# A Nanobody Against a Spirochaetota Transcriptional Regulator

Target, a transcriptional regulator from Spirochaetota: MGVIIKDIKKNNNEIIRVEISEYQGKELINLRIWYQTIDNGEVVYKPTQKGVALSVDKFSELQEAITKIAEYLHDKKHGTTPHNV

Starting nanobody, numbered sequentially along the chain: EVQLVESGGGLVQPGGSLRLSCAASGVTDNLYTGGWFRQAPGKGREFVATHVPIEDGVRTNYADSVKGRFTISRDNAGNSVYLQMNSLRAEDTAVYYCLFLELDVDDPSKSLEYWGQGTQVTVSS

The structures described here are computed models, and every statement about binding rests on a predicted interface score, not on a measurement.

1. The first mutant carried D29N + L31Y, both in CDR1 of the binder. Asp29 lay at the edge of the interface, making only slight contact with the target's Asn12. Leu31 packed against Asn11 and hydrogen-bonded through its backbone to Asn13. After D29N + L31Y, the predicted affinity for the target was about the same, so the starting design remained the running best. In the model, Asn29 still only grazed Asn12, and Tyr31 kept the packing on Asn11 but lost the backbone bonds to Asn13. The larger aromatic surface may have made up for that loss.

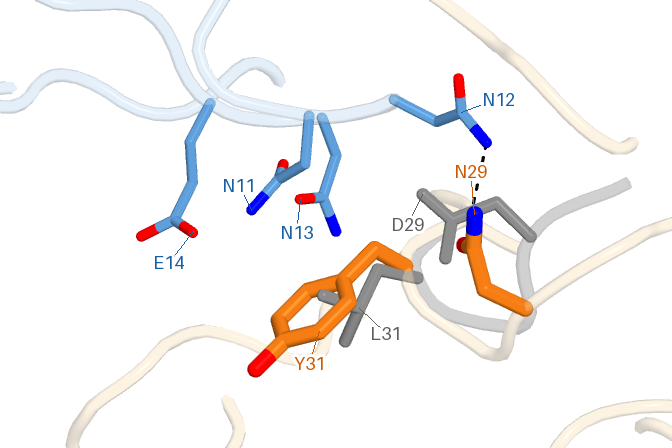
D29N and L31Y in CDR1, shown with target residues Asn11, Asn12, Asn13 and Glu14; the old side chains are gray, the new ones orange and the target's residues blue. Each close-up shows one of several predicted models, with close polar atoms joined by dashes; only those that persist from model to model count as bonds in the text.

2. The next mutant combined Y32G in CDR1 with L103P in CDR3. Tyr32 made slight contact with the target's Asn12 and Asn13. Leu103 was far more engaged, packing on Lys9, Asn12, Asn13, Gln36 and Tyr45 while its backbone hydrogen-bonded to Lys9. Incorporating Y32G + L103P was predicted to boost affinity, and the mutant became the running best. Pro103 kept all of those contacts and added Ile15. Nearby, Glu102 gained a salt bridge with Lys9 and a backbone hydrogen bond to Gln36, while Leu31 lost its contacts with Asn11 and Asn13. Proline's rigidity may help hold the CDR3 loop against the target, but the two changes were not separated.

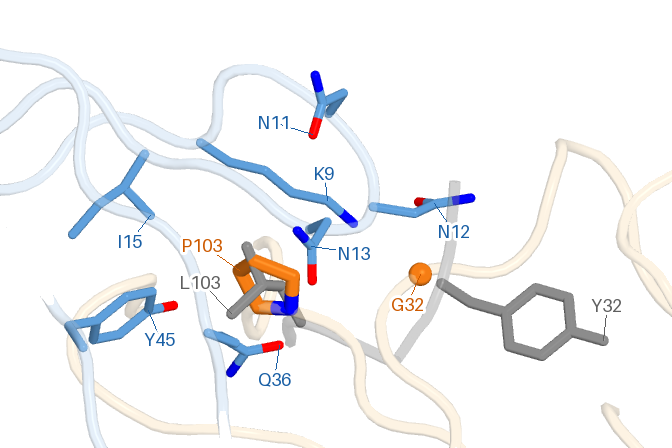
Y32G and L103P, shown with target residues Lys9, Asn11, Asn12, Asn13, Ile15, Gln36 and Tyr45.

3. This mutant joined R59K in CDR2 to L101Y in CDR3. Arg59 hydrogen-bonded to the target's Tyr35, and Leu101 packed on Gln36 and Val43. Predicted affinity class for R59K + L101Y: severely compromised. The running best was unchanged. The model gave no reliable placement for the new side chains, so their contacts cannot be described. Tyrosine is much bulkier than leucine, and crowding at position 101 is one possible reason.

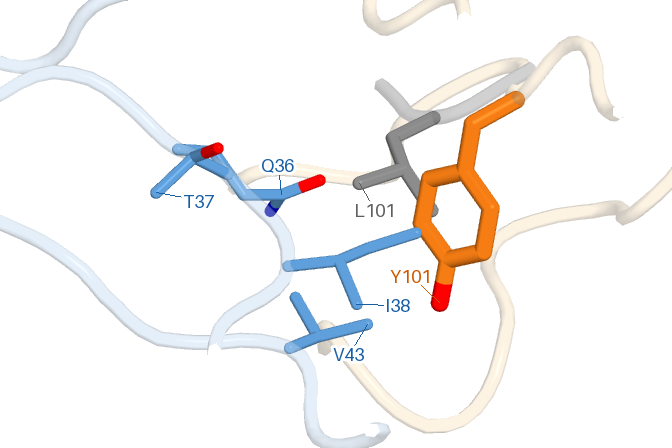
L101Y in CDR3, shown with target residues Gln36, Thr37, Ile38 and Val43.

4. Here R59K was tried again, this time with N30S in CDR1. Asn30 formed a backbone hydrogen bond to the target's Asn12, and Arg59 hydrogen-bonded to Tyr35. After N30S + R59K, the affinity for the target was predicted to be about the same, and the running best stood. Ser30 preserved the backbone bond, as a contact that does not depend on the side chain might. Lys59 exchanged its hydrogen bond for packing on Tyr35. Since R59K was tolerated here, L101Y becomes the likelier source of the collapse in the previous mutant.

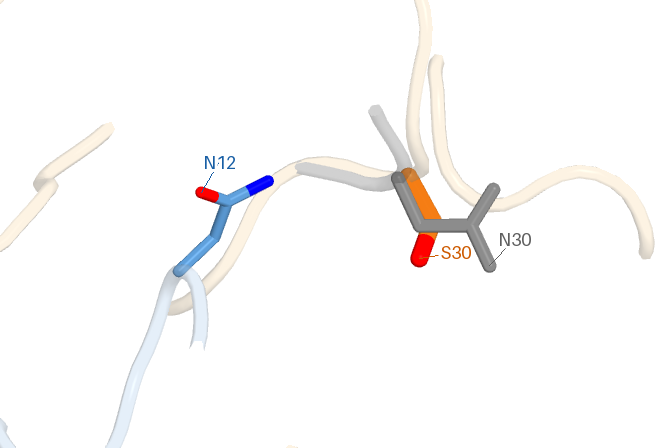
N30S in CDR1, shown with target residue Asn12.

5. Three changes came together in this mutant: T33H in CDR1, and T50F and D56Y in CDR2. The side chain of Thr33 hydrogen-bonded to Asn13 and to the backbone of Gln36, and its own backbone also bonded to Asn13. Thr50 packed on Ile38, and Asp56 formed a salt bridge with Lys50. Incorporating T33H + T50F + D56Y was predicted to reduce affinity sharply, and the running best was kept. No trustworthy pose emerged for the new residues. All three are larger than those they replaced, so crowding somewhere among them is possible, but the model does not show where.

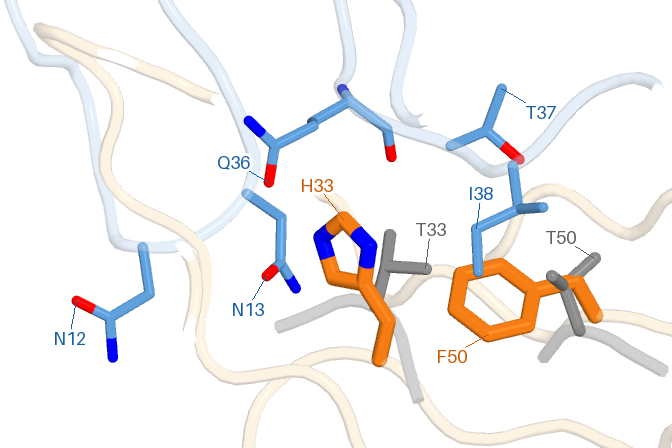
T33H and T50F, shown with target residues Asn12, Asn13, Gln36, Thr37 and Ile38.

6. The sixth mutant paired V52I in CDR2 with S109L in CDR3. Val52 packed on the target's Tyr35 and Thr37, whereas Ser109 made only glancing contact with Asp7 and Tyr45. Predicted affinity class for V52I + S109L: heavily compromised. The running best carried forward unaltered. Neither new side chain could be placed with confidence. Both changes add bulk, slightly at 52 and more at 109, so limited room at one or both positions is a tentative explanation.

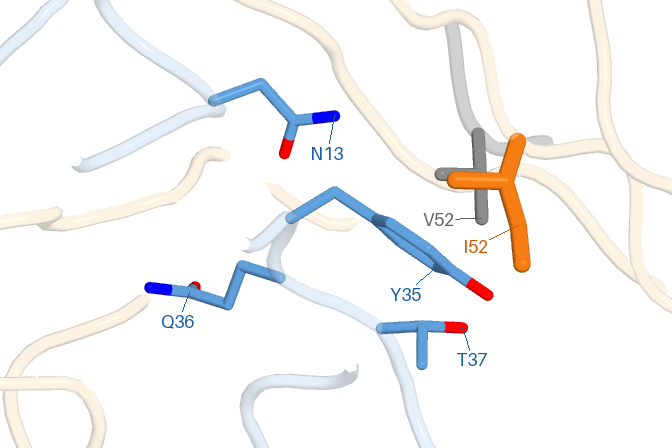
V52I in CDR2, shown with target residues Asn13, Tyr35, Gln36 and Thr37.

7. This mutant brought together R59Q in CDR2 and E113D in CDR3. Arg59 hydrogen-bonded to Tyr35, and Glu113 sat lightly against Val43. After R59Q + E113D, the predicted affinity for the target was far lower, and the running best held its place. The new contacts could not be resolved. Glutamine is shorter than arginine and uncharged, while lysine, which keeps the positive charge, had been tolerated at 59. The loss may therefore lie there, though a share from E113D cannot be excluded.

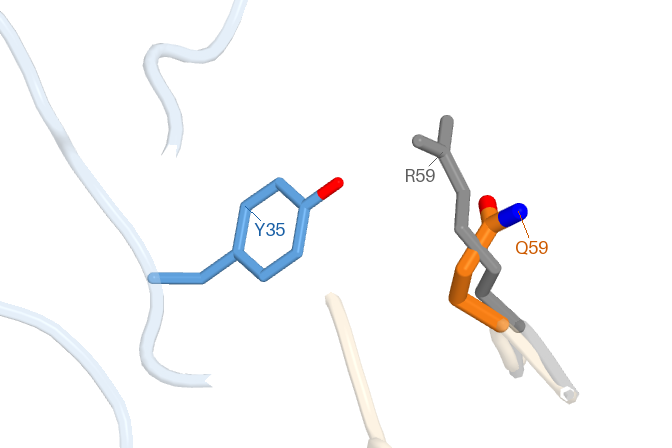
R59Q laid onto the earlier design's pose, shown with target residue Tyr35.

8. The changes here were T33I in CDR1 and L101F in CDR3. Thr33 held its hydrogen bonds to Asn13 and to the backbone of Gln36, and Leu101 packed on Gln36 and Val43. Incorporating T33I + L101F was predicted to reduce affinity, so the mutant was set aside. Ile33 packed on Gln36, Thr37 and Ile38 but lost the bonds to Asn13, and Phe101 touched only Val43. Polar contacts also disappeared elsewhere, including the salt bridges from Glu55 to Lys50 and from Glu102 to Lys9. As with L101Y, a large aromatic ring at 101 may fit poorly.

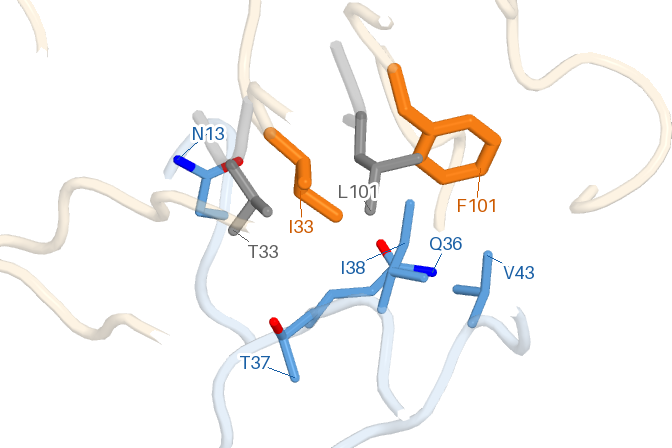
T33I and L101F, shown with target residues Asn13, Gln36, Thr37, Ile38 and Val43.

9. This mutant held I54L + E55S in CDR2 and L101A in CDR3. Ile54 packed on Tyr35. Glu55 formed salt bridges with Lys10 and Lys50 but also lay close to the like-charged Glu14, and Leu101 packed on Gln36 and Val43. Predicted affinity class for I54L + E55S + L101A: improved. It became the running best. Leu54 still packed on Tyr35, Ser55 hydrogen-bonded to Lys50, and Ala101 kept its contact with Val43. After the poor results with Tyr and Phe, a gain with Ala suggests that position 101 favors a small side chain, although the three changes were not tested apart.

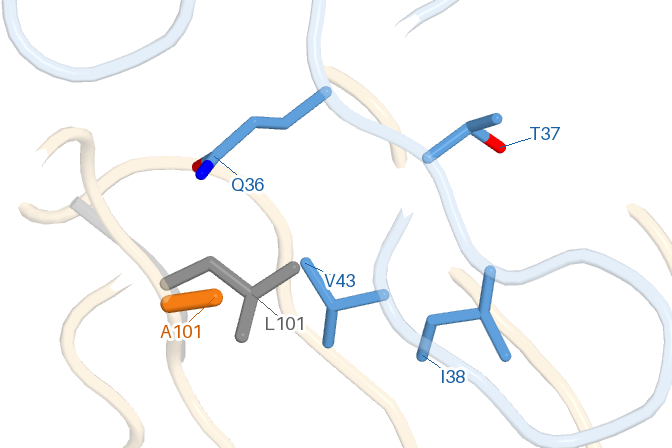
L101A in CDR3, shown with target residues Gln36, Thr37, Ile38 and Val43.

10. The tenth mutant combined D29P in CDR1 with S111G in CDR3. Asp29 made slight contact with Asn12, and the side chain of Ser111 hydrogen-bonded to Gln36. After D29P + S111G, the affinity for the target was predicted to be much lower, and the running best was retained. The modelled pose was too uncertain to read. Glycine has no side chain with which to replace the serine's bond to Gln36, which may explain part of the loss; the effect of proline at 29 remains unknown.

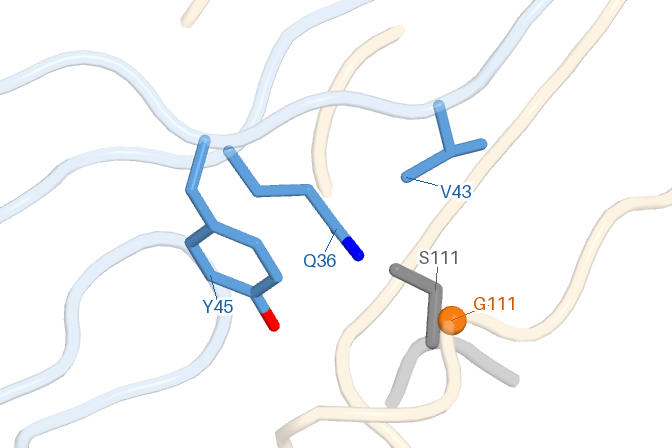
S111G in CDR3, shown with target residues Gln36, Val43 and Tyr45.

11. Three changes were made here: G32D in CDR1, S55D in CDR2 and V105L in CDR3. Gly32 lay lightly against Asn12 and Asn13, Ser55 hydrogen-bonded to Lys50, and Val105 just reached Lys9. Incorporating G32D + S55D + V105L was predicted to reduce affinity greatly, and the running best went forward as before. No dependable contacts were modelled for the new residues, so nothing shows which change did the damage.

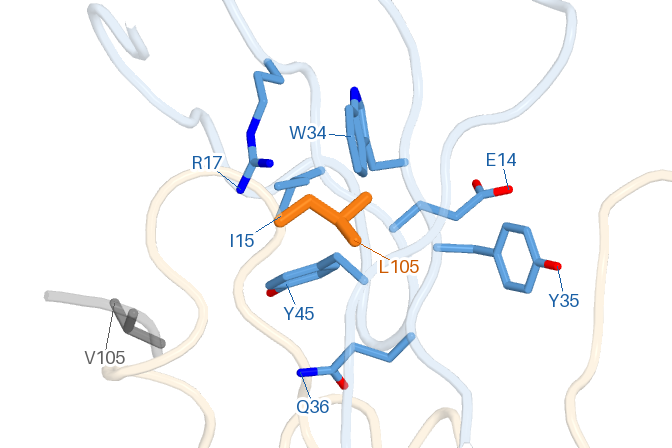
V105L laid onto the earlier design's pose, shown with target residues Glu14, Ile15, Arg17, Trp34, Tyr35, Gln36 and Tyr45.

12. This mutant replaced three prolines at once, with P53N in CDR2 and P103F + P108F in CDR3. Pro53 packed on Asn13 and bonded to it through its backbone. Pro103 covered Lys9, Asn12, Asn13, Ile15, Gln36 and Tyr45, and Pro108 packed on Asp7, Ile8 and Lys9 with a backbone bond to Tyr45. Predicted affinity class for P53N + P103F + P108F: drastically compromised. The running best stayed in place. The new side chains had no reliable pose. Phenylalanine is considerably bulkier than proline and may not fit these close contacts, but the individual effects are unresolved.

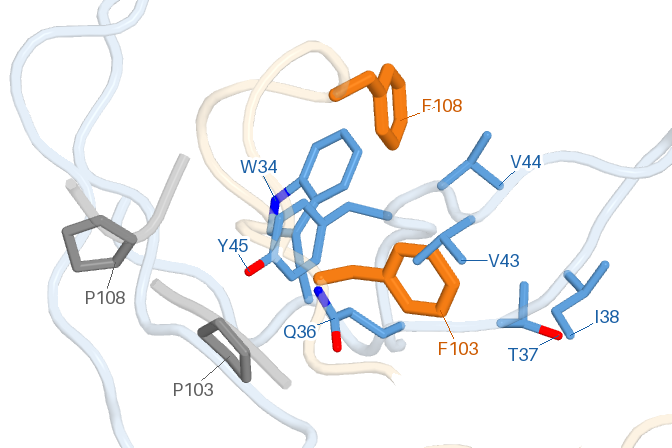
P103F and P108F laid onto the earlier design's pose, shown with target residues Trp34, Gln36, Thr37, Ile38, Val43, Val44 and Tyr45.

13. The changes in this mutant were T33L in CDR1 and V52S in CDR2. Thr33 combined its hydrogen bonds to Asn13 and the backbone of Gln36 with packing on Thr37 and Ile38, while Val52 packed on Tyr35 and Thr37. After T33L + V52S, the predicted affinity for the target was higher, and this mutant became the running best. Leu33 kept the backbone bond to Asn13 and packed on Gln36, Thr37, Ile38 and Val43. The side chain of Ser52 now hydrogen-bonded to Asn13 and to the backbone of Gln36. The pair may have gained by placing a greasy side chain near Ile38 and Val43 while position 52 took over the polar contacts.

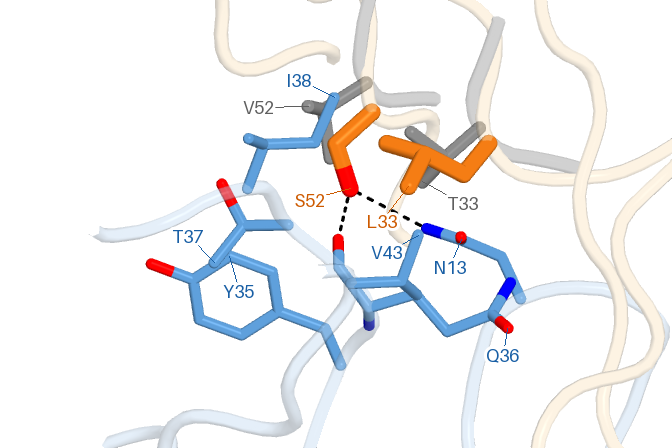
T33L and V52S, shown with target residues Asn13, Tyr35, Gln36, Thr37, Ile38 and Val43.

14. All three changes here were in CDR3: L99F, P103K and V105A. Leu99 packed on Ile38, Pro103 on Lys9, Asn12, Asn13, Ile15 and Gln36, and Val105 on Lys9. Incorporating L99F + P103K + V105A was predicted to reduce affinity by a wide margin, leaving the running best as it was. Phe99 still packed on Ile38, and Lys103 even gained hydrogen bonds to Gln36, Tyr45 and the backbone of Asn12. Ala105, however, had no lasting contact, and Ala101 lost its hold on Gln36 and Val43. Lys103 also placed a positive charge beside the target's Lys9, a plausible source of repulsion.

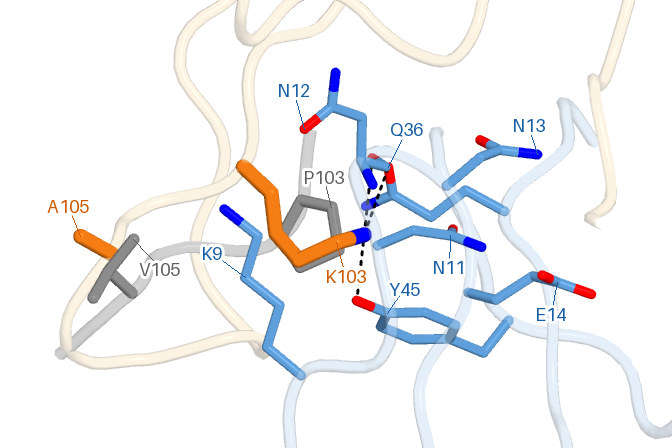
P103K and V105A, shown with target residues Lys9, Asn11, Asn12, Asn13, Glu14, Gln36 and Tyr45.

15. This mutant paired L31S in CDR1 with S109G in CDR3. Leu31 made slight contact with Asn12, and Ser109 packed on Asp7. Predicted affinity class for L31S + S109G: essentially unaltered. The running best was not replaced. Ser31 gained a hydrogen bond to Asn12, but Asn30 lost its backbone bond to the same residue, and Gly109 touched its surroundings only lightly. These small gains and losses may simply have offset one another.

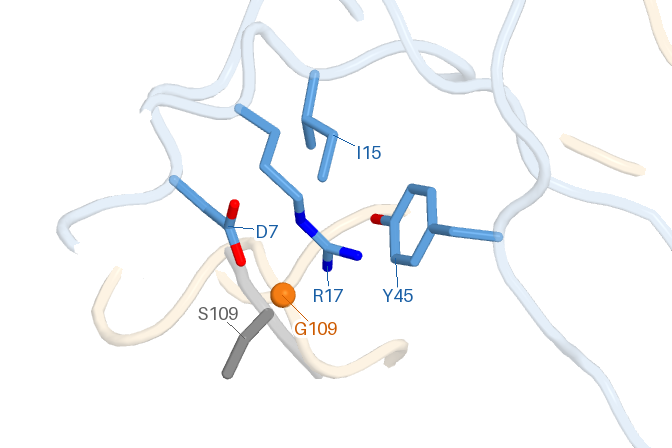
S109G in CDR3, shown with target residues Asp7, Ile15, Arg17 and Tyr45.

16. The changes here were G32L in CDR1, S55E in CDR2 and V105S in CDR3. Gly32 barely met Asn12 and Asn13, Ser55 hydrogen-bonded to Lys10 and Glu14, and Val105 packed on Lys9. After G32L + S55E + V105S, the affinity for the target was predicted to be about the same, and the running best was kept. Leu32 packed on Asn12, Ser105 hydrogen-bonded to Lys9, and Glu55 formed a salt bridge with Lys10 while lying near the like-charged Glu14. That attraction and repulsion may have roughly cancelled.

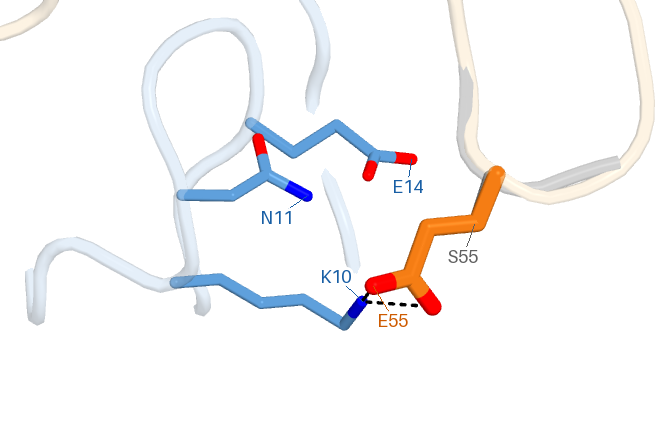
S55E in CDR2, shown with target residues Lys10, Asn11 and Glu14.

The best design overall was the mutant of paragraph 13. It differs from the start by Y32G, T33L, V52S, I54L, E55S, L101A and L103P, and its predicted affinity is far higher, with moderate confidence in the modelled interface.

Final nanobody: EVQLVESGGGLVQPGGSLRLSCAASGVTDNLGLGGWFRQAPGKGREFVATHSPLSDGVRTNYADSVKGRFTISRDNAGNSVYLQMNSLRAEDTAVYYCLFAEPDVDDPSKSLEYWGQGTQVTVSS

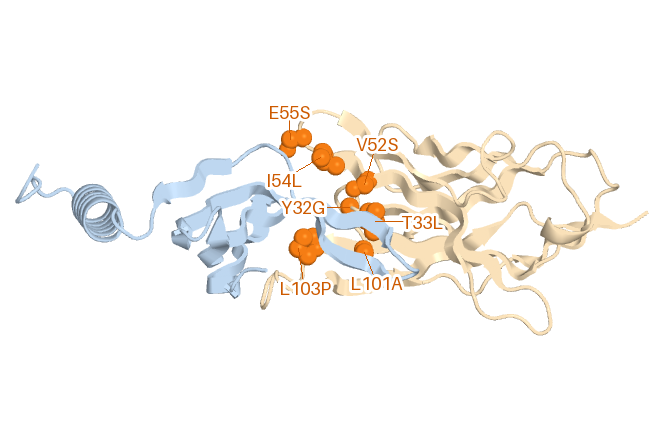
The whole final complex, with the target in pale blue, the binder in pale orange and the side chains that differ from the start as orange spheres.

**What this target wants from a binder**

The predictions favor a binder that lays apolar side chains over Ile38 and Val43 and surrounds them with polar contacts to Asn13, Gln36 and the nearby lysines. At position 33, leucine did well alongside serine at 52, which can bond to Asn13 and the backbone of Gln36. Histidine and isoleucine at 33 appeared only in weaker combinations. Position 101 seems to want a small side chain: alanine was in an improved mutant, tyrosine and phenylalanine in worse ones.

Proline is the favored residue at 103, against Lys9, Asn12, Asn13 and Ile15; phenylalanine and lysine there both came in mutants that fared far worse. Position 59 accepts arginine or lysine beside Tyr35, while glutamine is doubtful. At 55, serine and glutamate look about equal, and aspartate is suspect. Leucine at 54 packs well on Tyr35.

Thr50, Pro53, Asp56, Pro108, Ser111 and Glu113 are best kept, though each was changed only once and always in company. Positions 30 and 31 tolerated the changes tried and offer little leverage. The main things to avoid are added bulk at 101 and several simultaneous replacements among the contact residues of CDR3.